# Nanobody variants against restriction endonuclease subunit S

The nanobody covers one face of a helix near the end of the target chain, together with neighboring loops, a surface that mixes aromatic, aliphatic and charged side chains. The target is restriction endonuclease subunit S from Enterobacterales, and the sequence shown may be one domain of it.

Target sequence: MTRSYKDIAHFTAGSHISRIQQSADGPAFRFYATEQFLVDDWQSAFVSAEKEQWVKTHQDVVLAQKGDVVISLIHGKAVRVSADNAGRILGNNYVKVDVNDSQINAAWFLWHFNESPEGRRQRIQTTQGSTVVQRIAVNELKNFTVTLPPLAQQKAMGGLYLAAREKRFYQQRIAALSEQQILRLLSGMI

Starting nanobody: QVQLQESGGGLVQAGGSLRLSCTTSGFTFIFGLLSWFRQAPGEEREFVGRIDPLNGAWRYADSVKGRFTISRDNAKNTFYLQMNSLKTEDTAVYYCAALFYPRDETYWGQGTQVTVSS

All structures here are predictions, and each verdict on binding is calculated from their interfaces rather than measured. Numbering is sequential along each chain, with no antibody scheme, and residues are the nanobody's unless assigned to the target.

## 1. Arg50 to Ile, Arg103 to His

In the starting design, Arg50 in CDR2 forms a salt bridge with target Asp84, and Arg103 in CDR3 forms one with target Glu166. The mutant ranks far worse, so the start remains the running best.

The model cannot place this nanobody with confidence. Removing positive charge opposite both acidic residues is a plausible cause, though the two changes cannot be judged separately.

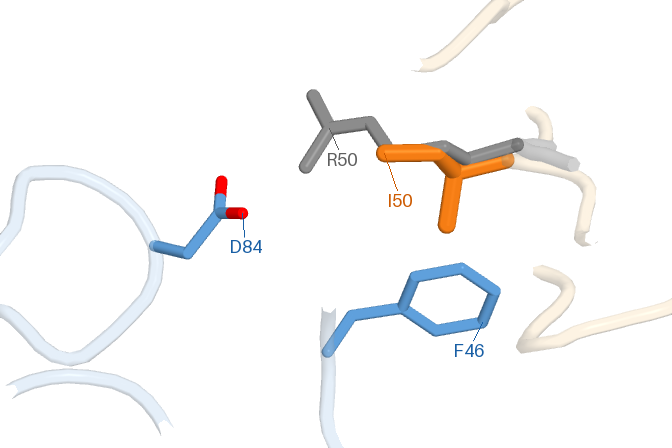
Arg50 to Ile, overlaid on the earlier pose, with the old side chain in gray, the new one in orange, and target Phe46 and Asp84 in blue. Each close-up shows one of several predicted models, with close polar atoms joined by dashes; the text goes by what most predictions agree on, which may be fewer bonds.

## 2. Phe31 to Glu, Ile51 to Leu

Phe31 in CDR1 rests against target Tyr170, while Ile51 in CDR2 only grazes target Phe46. The predicted effect is strongly negative, and neither change is kept.

No reliable complex emerges. Replacing an aromatic contact with a carboxylate, which is costly to bury, probably hurts, but Leu51 may contribute too.

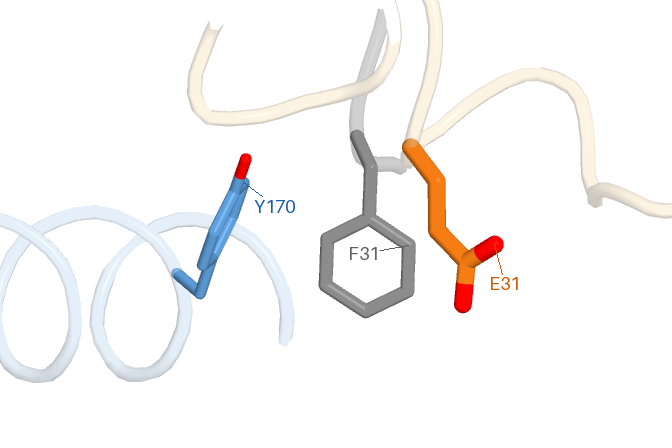
Phe31 to Glu beside target Tyr170, overlaid on the earlier pose.

## 3. Ile30 to Glu, Leu54 to Asp

Ile30 in CDR1 lies against target Ile174 and Leu177 and makes a backbone hydrogen bond to target Arg173. Leu54 in CDR2 also touches target Arg173 and Leu177. By the model, this mutant is much less likely to bind, and the start is retained.

Its position on the target is uncertain. Despite the arginine nearby, this stretch of helix is largely hydrophobic and probably suits a pair of acids poorly.

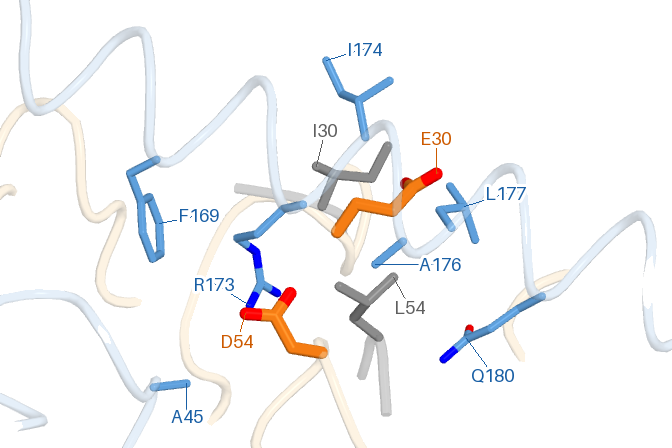
Ile30 to Glu and Leu54 to Asp, overlaid on the earlier pose near target Arg173, Ile174 and Leu177.

## 4. Phe31 to Ile, Asp52 to Glu

Phe31 contacts target Tyr170, and Asp52 in CDR2 sits against target Phe46 while forming a salt bridge with target Arg173. The calculation strongly disfavors the pair, which is dropped.

There is no dependable structure to inspect. The changes preserve hydrophobicity and charge, so shape may be the problem, through the branching of isoleucine, the extra length of glutamate, or both.

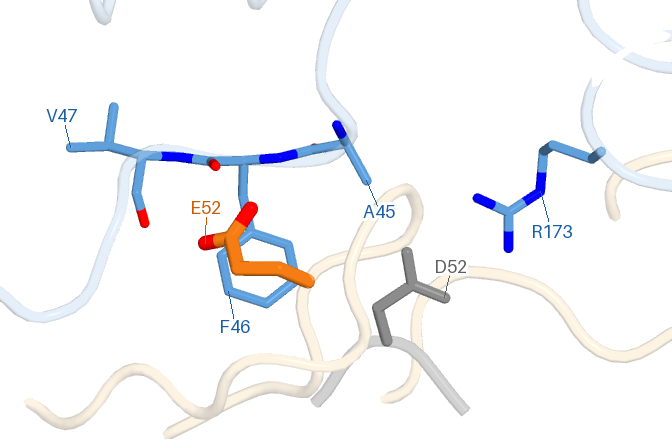
Asp52 to Glu, overlaid on the earlier pose near target Phe46 and Arg173.

## 5. Phe29 to Tyr, Tyr101 to Pro

Phe29 in CDR1 hardly reaches target Arg173. Tyr101 in CDR3 contacts target Val39, Trp42, Ser44, Ala45 and Phe169, and hydrogen bonds to the target backbone at Val39 and Ser44. The mutant comes out ahead in the prediction and becomes the running best.

Tyr29 makes a backbone hydrogen bond to target Arg173, while Pro101 only brushes target Trp42. Elsewhere, Arg59 gains contact with target Ala49, and Asp104 loses its salt bridge to target Lys66. With so much contact lost, the interface does not explain the gain. Proline may hold CDR3 in a useful shape, but it is not tested alone.

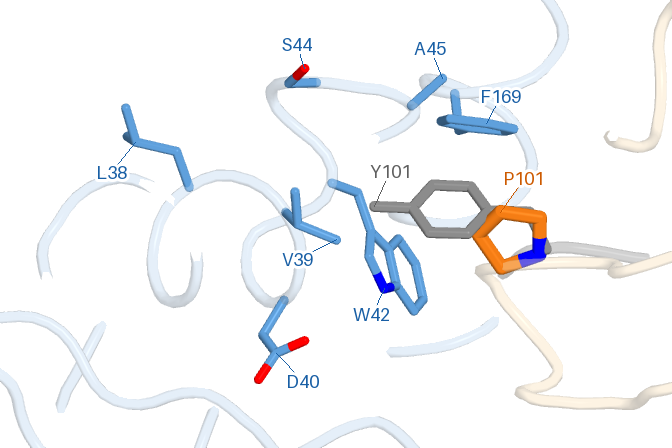
Tyr101 to Pro among target Val39, Trp42, Ser44, Ala45 and Phe169.

## 6. Leu54 to Gln, Ala57 to Glu

Leu54 lies against target Arg173 and Leu177, with a backbone hydrogen bond to target Gln180. Ala57, also in CDR2, touches target Phe46. The mutant ranks about level with the running best and is not carried forward.

The nanobody shifts, so that Gln54 hydrogen bonds to the backbone of target Gln43 and Glu57 skims target Gln180. Arg50 and Asp52 lose their salt bridges, while Leu33 gains contact with target Phe169 and Arg173. The new arrangement may roughly repay what it gives up.

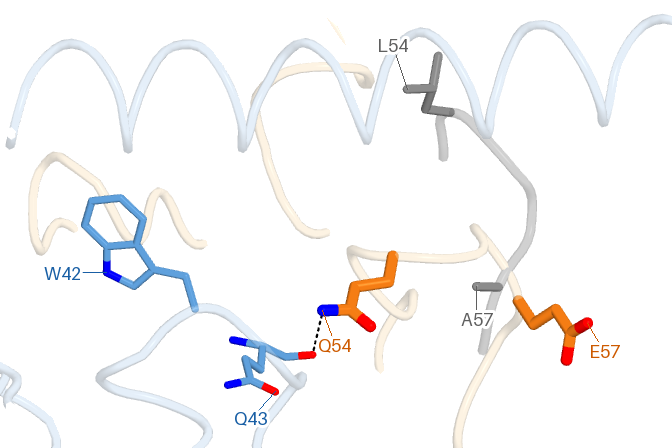
Leu54 to Gln and Ala57 to Glu near target Trp42 and Gln43, with the old nanobody overlaid on the new pose.

## 7. Arg59 to His

Arg59 in CDR2 contacts target Phe46, Ser48 and Ala49. It forms a salt bridge with target Glu52 but also lies near the positive charges of target Arg30 and Arg88. The predicted effect is about neutral, and arginine stays.

His59 rests against target Phe46 and Glu52. Giving up the charge probably removes attraction and repulsion together, with little net difference.

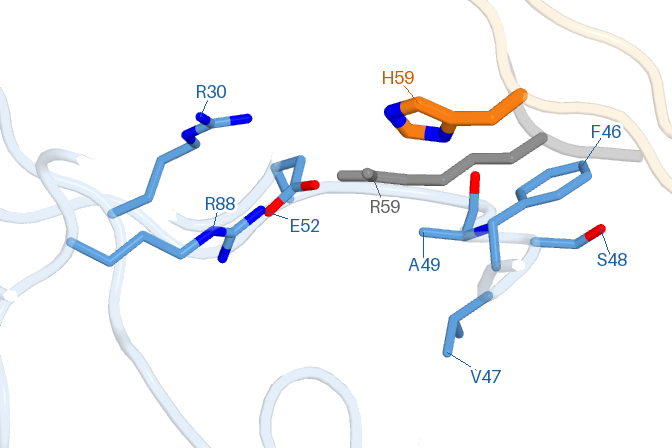
Arg59 to His with target Arg30, Phe46, Glu52 and Arg88.

## 8. Pro102 to Phe

Pro102 in CDR3 sits among target Trp42, Glu166, Phe169 and Tyr170. The mutant comes out far behind in the prediction, so proline is kept.

The model finds no convincing placement for it. A phenyl ring may be too large for this aromatic niche, and the loop may also depend on proline's restricted backbone.

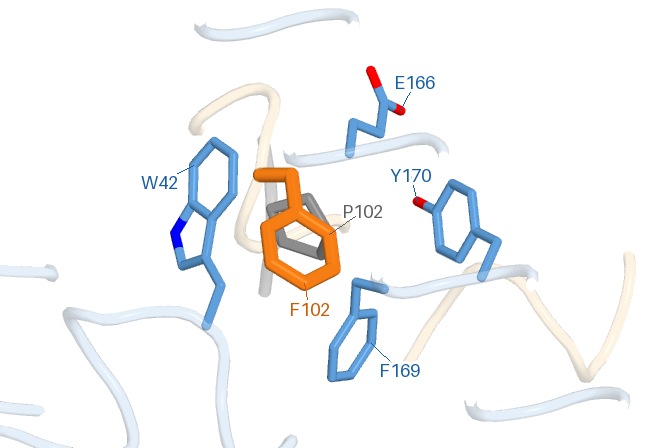
Pro102 to Phe among target Trp42, Glu166, Phe169 and Tyr170.

## 9. Leu33 to Lys, Asp104 to Ser

Leu33 in CDR1 touches target Ala45 and Phe46. Asp104 in CDR3 lies against target Ser82 and Ala83, hydrogen bonding to the latter's backbone. This mutant is strongly disfavored by the calculation and is set aside.

Its contacts cannot be assigned reliably. Lysine would bring a charge to a nonpolar patch, and the shorter serine might miss the hydrogen bond. Either could be responsible.

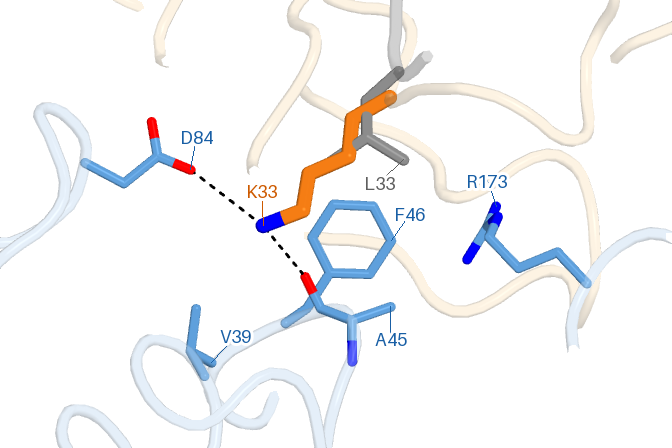
Leu33 to Lys near target Ala45, Phe46, Asp84 and Arg173.

## 10. Phe31 to Leu

In the running best, the partner of Phe31 is target Tyr170. By the model, the mutant is about as likely to bind, and phenylalanine remains.

Leu31 still meets target Tyr170. Leu54 gains contact with target Ala176, while Tyr29 loses its hydrogen bond and Arg59 loses contact with target Ala49. In this background, leucine appears to cover the tyrosine about as well as the ring does.

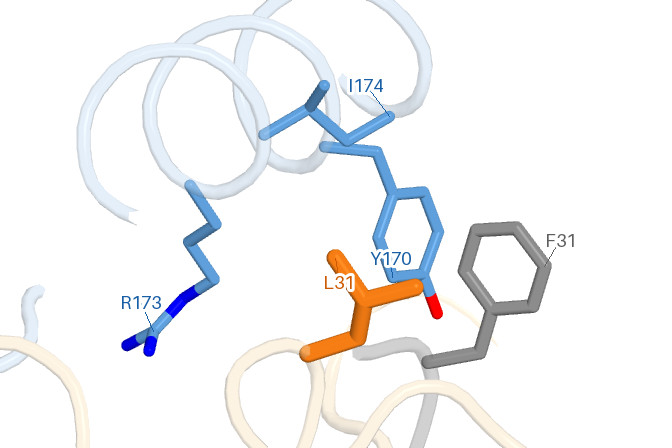
Phe31 to Leu beside target Tyr170, Arg173 and Ile174.

## 11. Arg103 to Gly

Arg103 lies along target Glu166 and forms a salt bridge with it. The predicted effect is positive, and Gly103 enters the running best.

Glycine makes only faint contact with target Trp42, but other residues gain partners: Phe31 reaches target Ile174, Leu54 target Ala176, and Pro101 target Phe169. The Tyr29 hydrogen bond and the contact of Arg59 with target Ala49 disappear. Closer hydrophobic packing along the helix may outweigh the lost salt bridge.

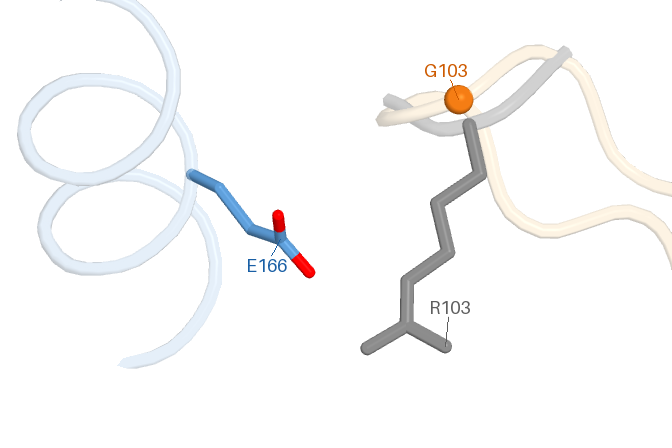
Arg103 to Gly opposite target Glu166.

## 12. Phe31 to Leu, Ala57 to Ile

Phe31 now spans target Tyr170 and Ile174, and Ala57 touches target Phe46. The mutant ranks far worse, leaving the running best unchanged.

Leu31 keeps target Tyr170 but not Ile174, while Ile57 still meets target Phe46. Ile30 loses packing against target Arg173, although Asp62 gains contact with target Lys51 and Phe100 with target Tyr170. Poorer coverage of the helix may be the cause, but the added bulk at position 57 could also matter.

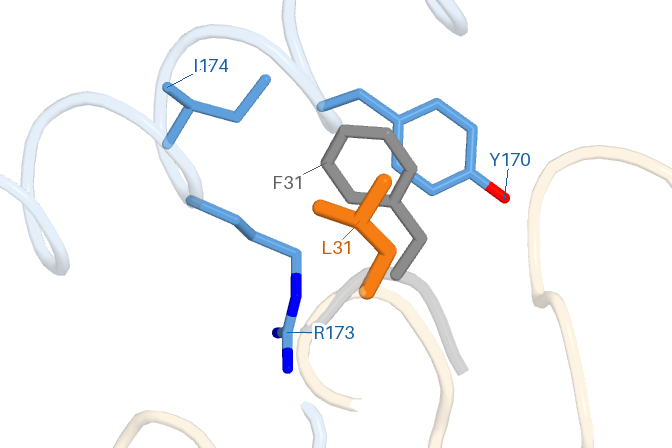
Phe31 to Leu with target Tyr170, Arg173 and Ile174.

## 13. Trp58 to Ser, Gly103 to Arg

Trp58 in CDR2 makes only glancing contact with target Phe46 and Ala49, as Gly103 does with target Trp42. The calculation favors this mutant, and both changes carry forward.

Ser58 just reaches target Phe46, and Arg103 restores the salt bridge with target Glu166. Since removing that arginine is favored in mutant 11, the bridge alone is an unconvincing explanation. Shedding a bulky, little-used tryptophan may help, but the pairing leaves this open.

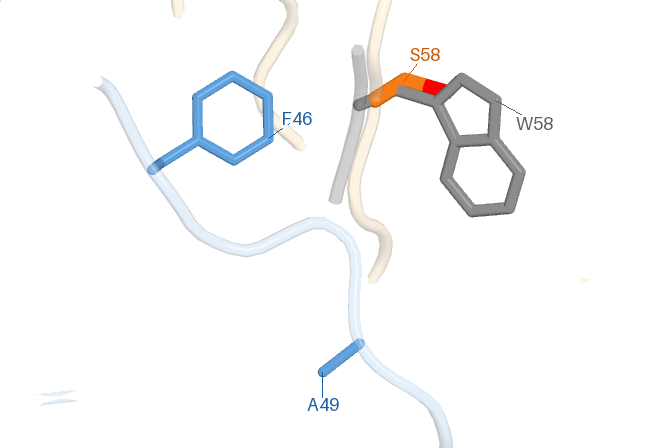
Trp58 to Ser near target Phe46 and Ala49.

## 14. Leu99 to Tyr, Phe100 to Met

These CDR3 residues are at the fringe of the interface, with Leu99 grazing target Asp84 and Phe100 grazing target Tyr170. The mutant comes out behind in the prediction and is not kept.

Tyr99 lightly touches target Ser82, and Met100 target Tyr170. Such marginal contacts do not account for the result, which may reflect a change in how CDR3 is supported.

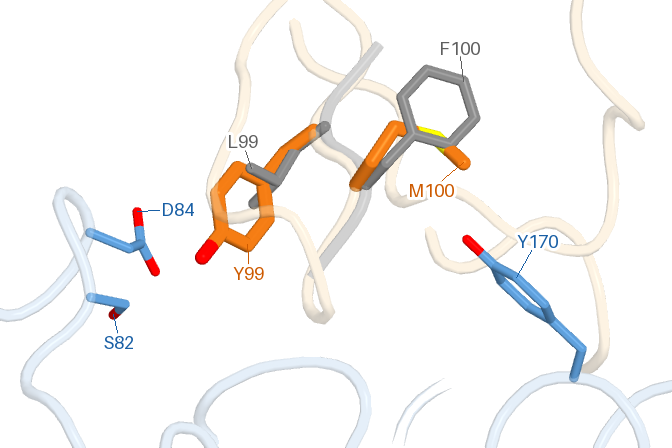
Leu99 to Tyr and Phe100 to Met with target Ser82, Asp84 and Tyr170.

## 15. Tyr29 to Phe

Tyr29 at this point only brushes target Leu177. The mutant ranks better and takes over as the running best.

Phe29 has no consistent partner on the target. Arg59 is no longer close to target Arg88, and Ile30 loses contact with target Ile174. Any benefit is probably indirect, perhaps through the shape of CDR1 or reduced charge repulsion.

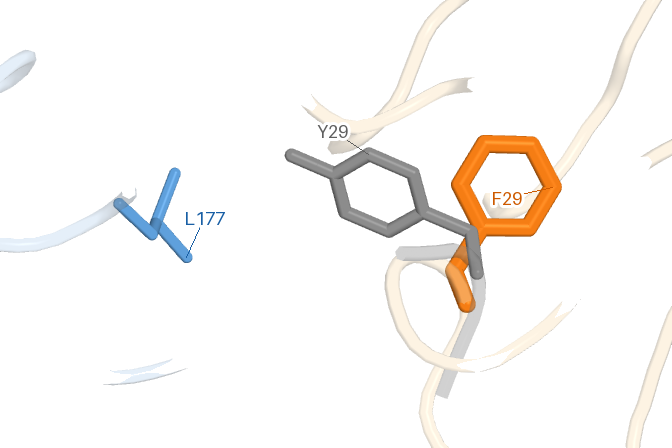
Tyr29 to Phe near target Leu177.

## 16. Phe31 to Leu

Phe31 lies across target Tyr170 and Ile174. By the model, the mutant is much less likely to bind, so phenylalanine is retained.

Leu31 contacts target Tyr170 and Arg173 but misses target Ile174. The same change is neutral in mutant 10, where Phe31 has no such contact to lose. This suggests that leucine is an adequate substitute only where the ring's extra reach goes unused.

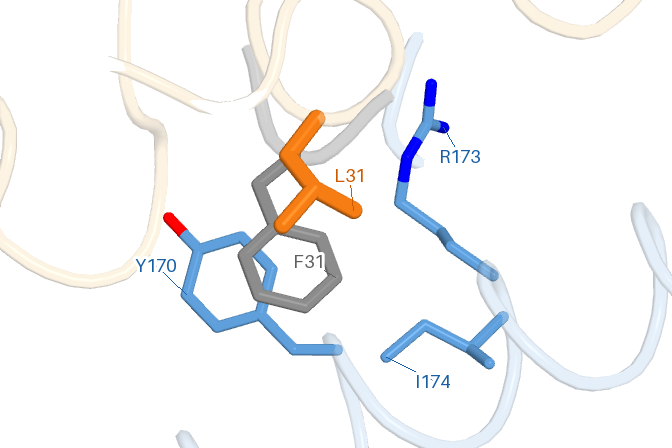
Phe31 to Leu alongside target Tyr170, Arg173 and Ile174.

## The overall best design

Mutant 15 is the best of the series: QVQLQESGGGLVQAGGSLRLSCTTSGFTFIFGLLSWFRQAPGEEREFVGRIDPLNGASRYADSVKGRFTISRDNAKNTFYLQMNSLKTEDTAVYYCAALFPPRDETYWGQGTQVTVSS

It ranks far better than the start, and its interface is predicted with confidence. Positions 29 and 103 end with their starting residues, so the net changes are Trp58 to Ser and Tyr101 to Pro.

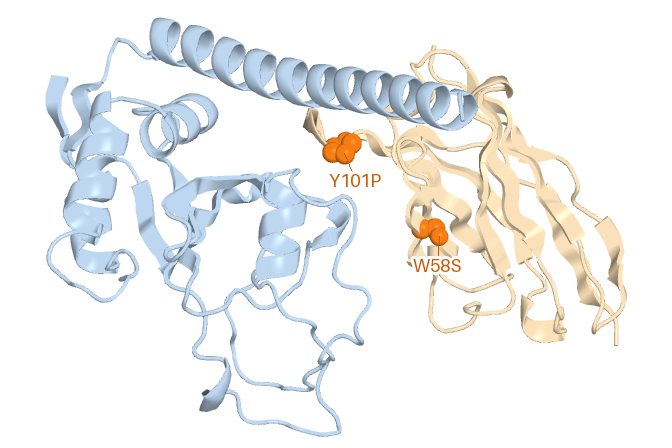
The whole complex, with the target in pale blue, the nanobody in pale orange, and the side chains that differ from the start as orange spheres.

## What this target wants from a binder

The predictions favor hydrophobic coverage of the target helix. Phe31 spans target Tyr170 and Ile174, while the aliphatic Ile30 and Leu54 cover target Arg173 and Leu177. In CDR3 they favor compact prolines, with Pro101 against target Phe169 and Pro102 among target Trp42, Phe169 and Tyr170. Nonpolar Leu33 and small Ala57 meet the target loop at Ala45 and Phe46.

Around this core, the best-ranked design pairs Arg50 with target Asp84, Asp52 with target Arg173, and Arg103 with target Glu166, although that last bridge is dispensable in at least one background. Asp104 and Arg59 hydrogen bond to the target backbone, and histidine is tolerated at 59. At the margins, the favored combination is Phe29, Ser58, Leu99 and Phe100.

The clearest changes to avoid, by the calculation, are a large ring at 102 and a smaller side chain at 31 where phenylalanine reaches target Ile174. Evidence from paired changes also argues against acids at 30 and 54 together, lysine at 33 with serine at 104, and losing the arginines at 50 and 103 at once. A change that is predicted to be neutral in one background needs checking again in another.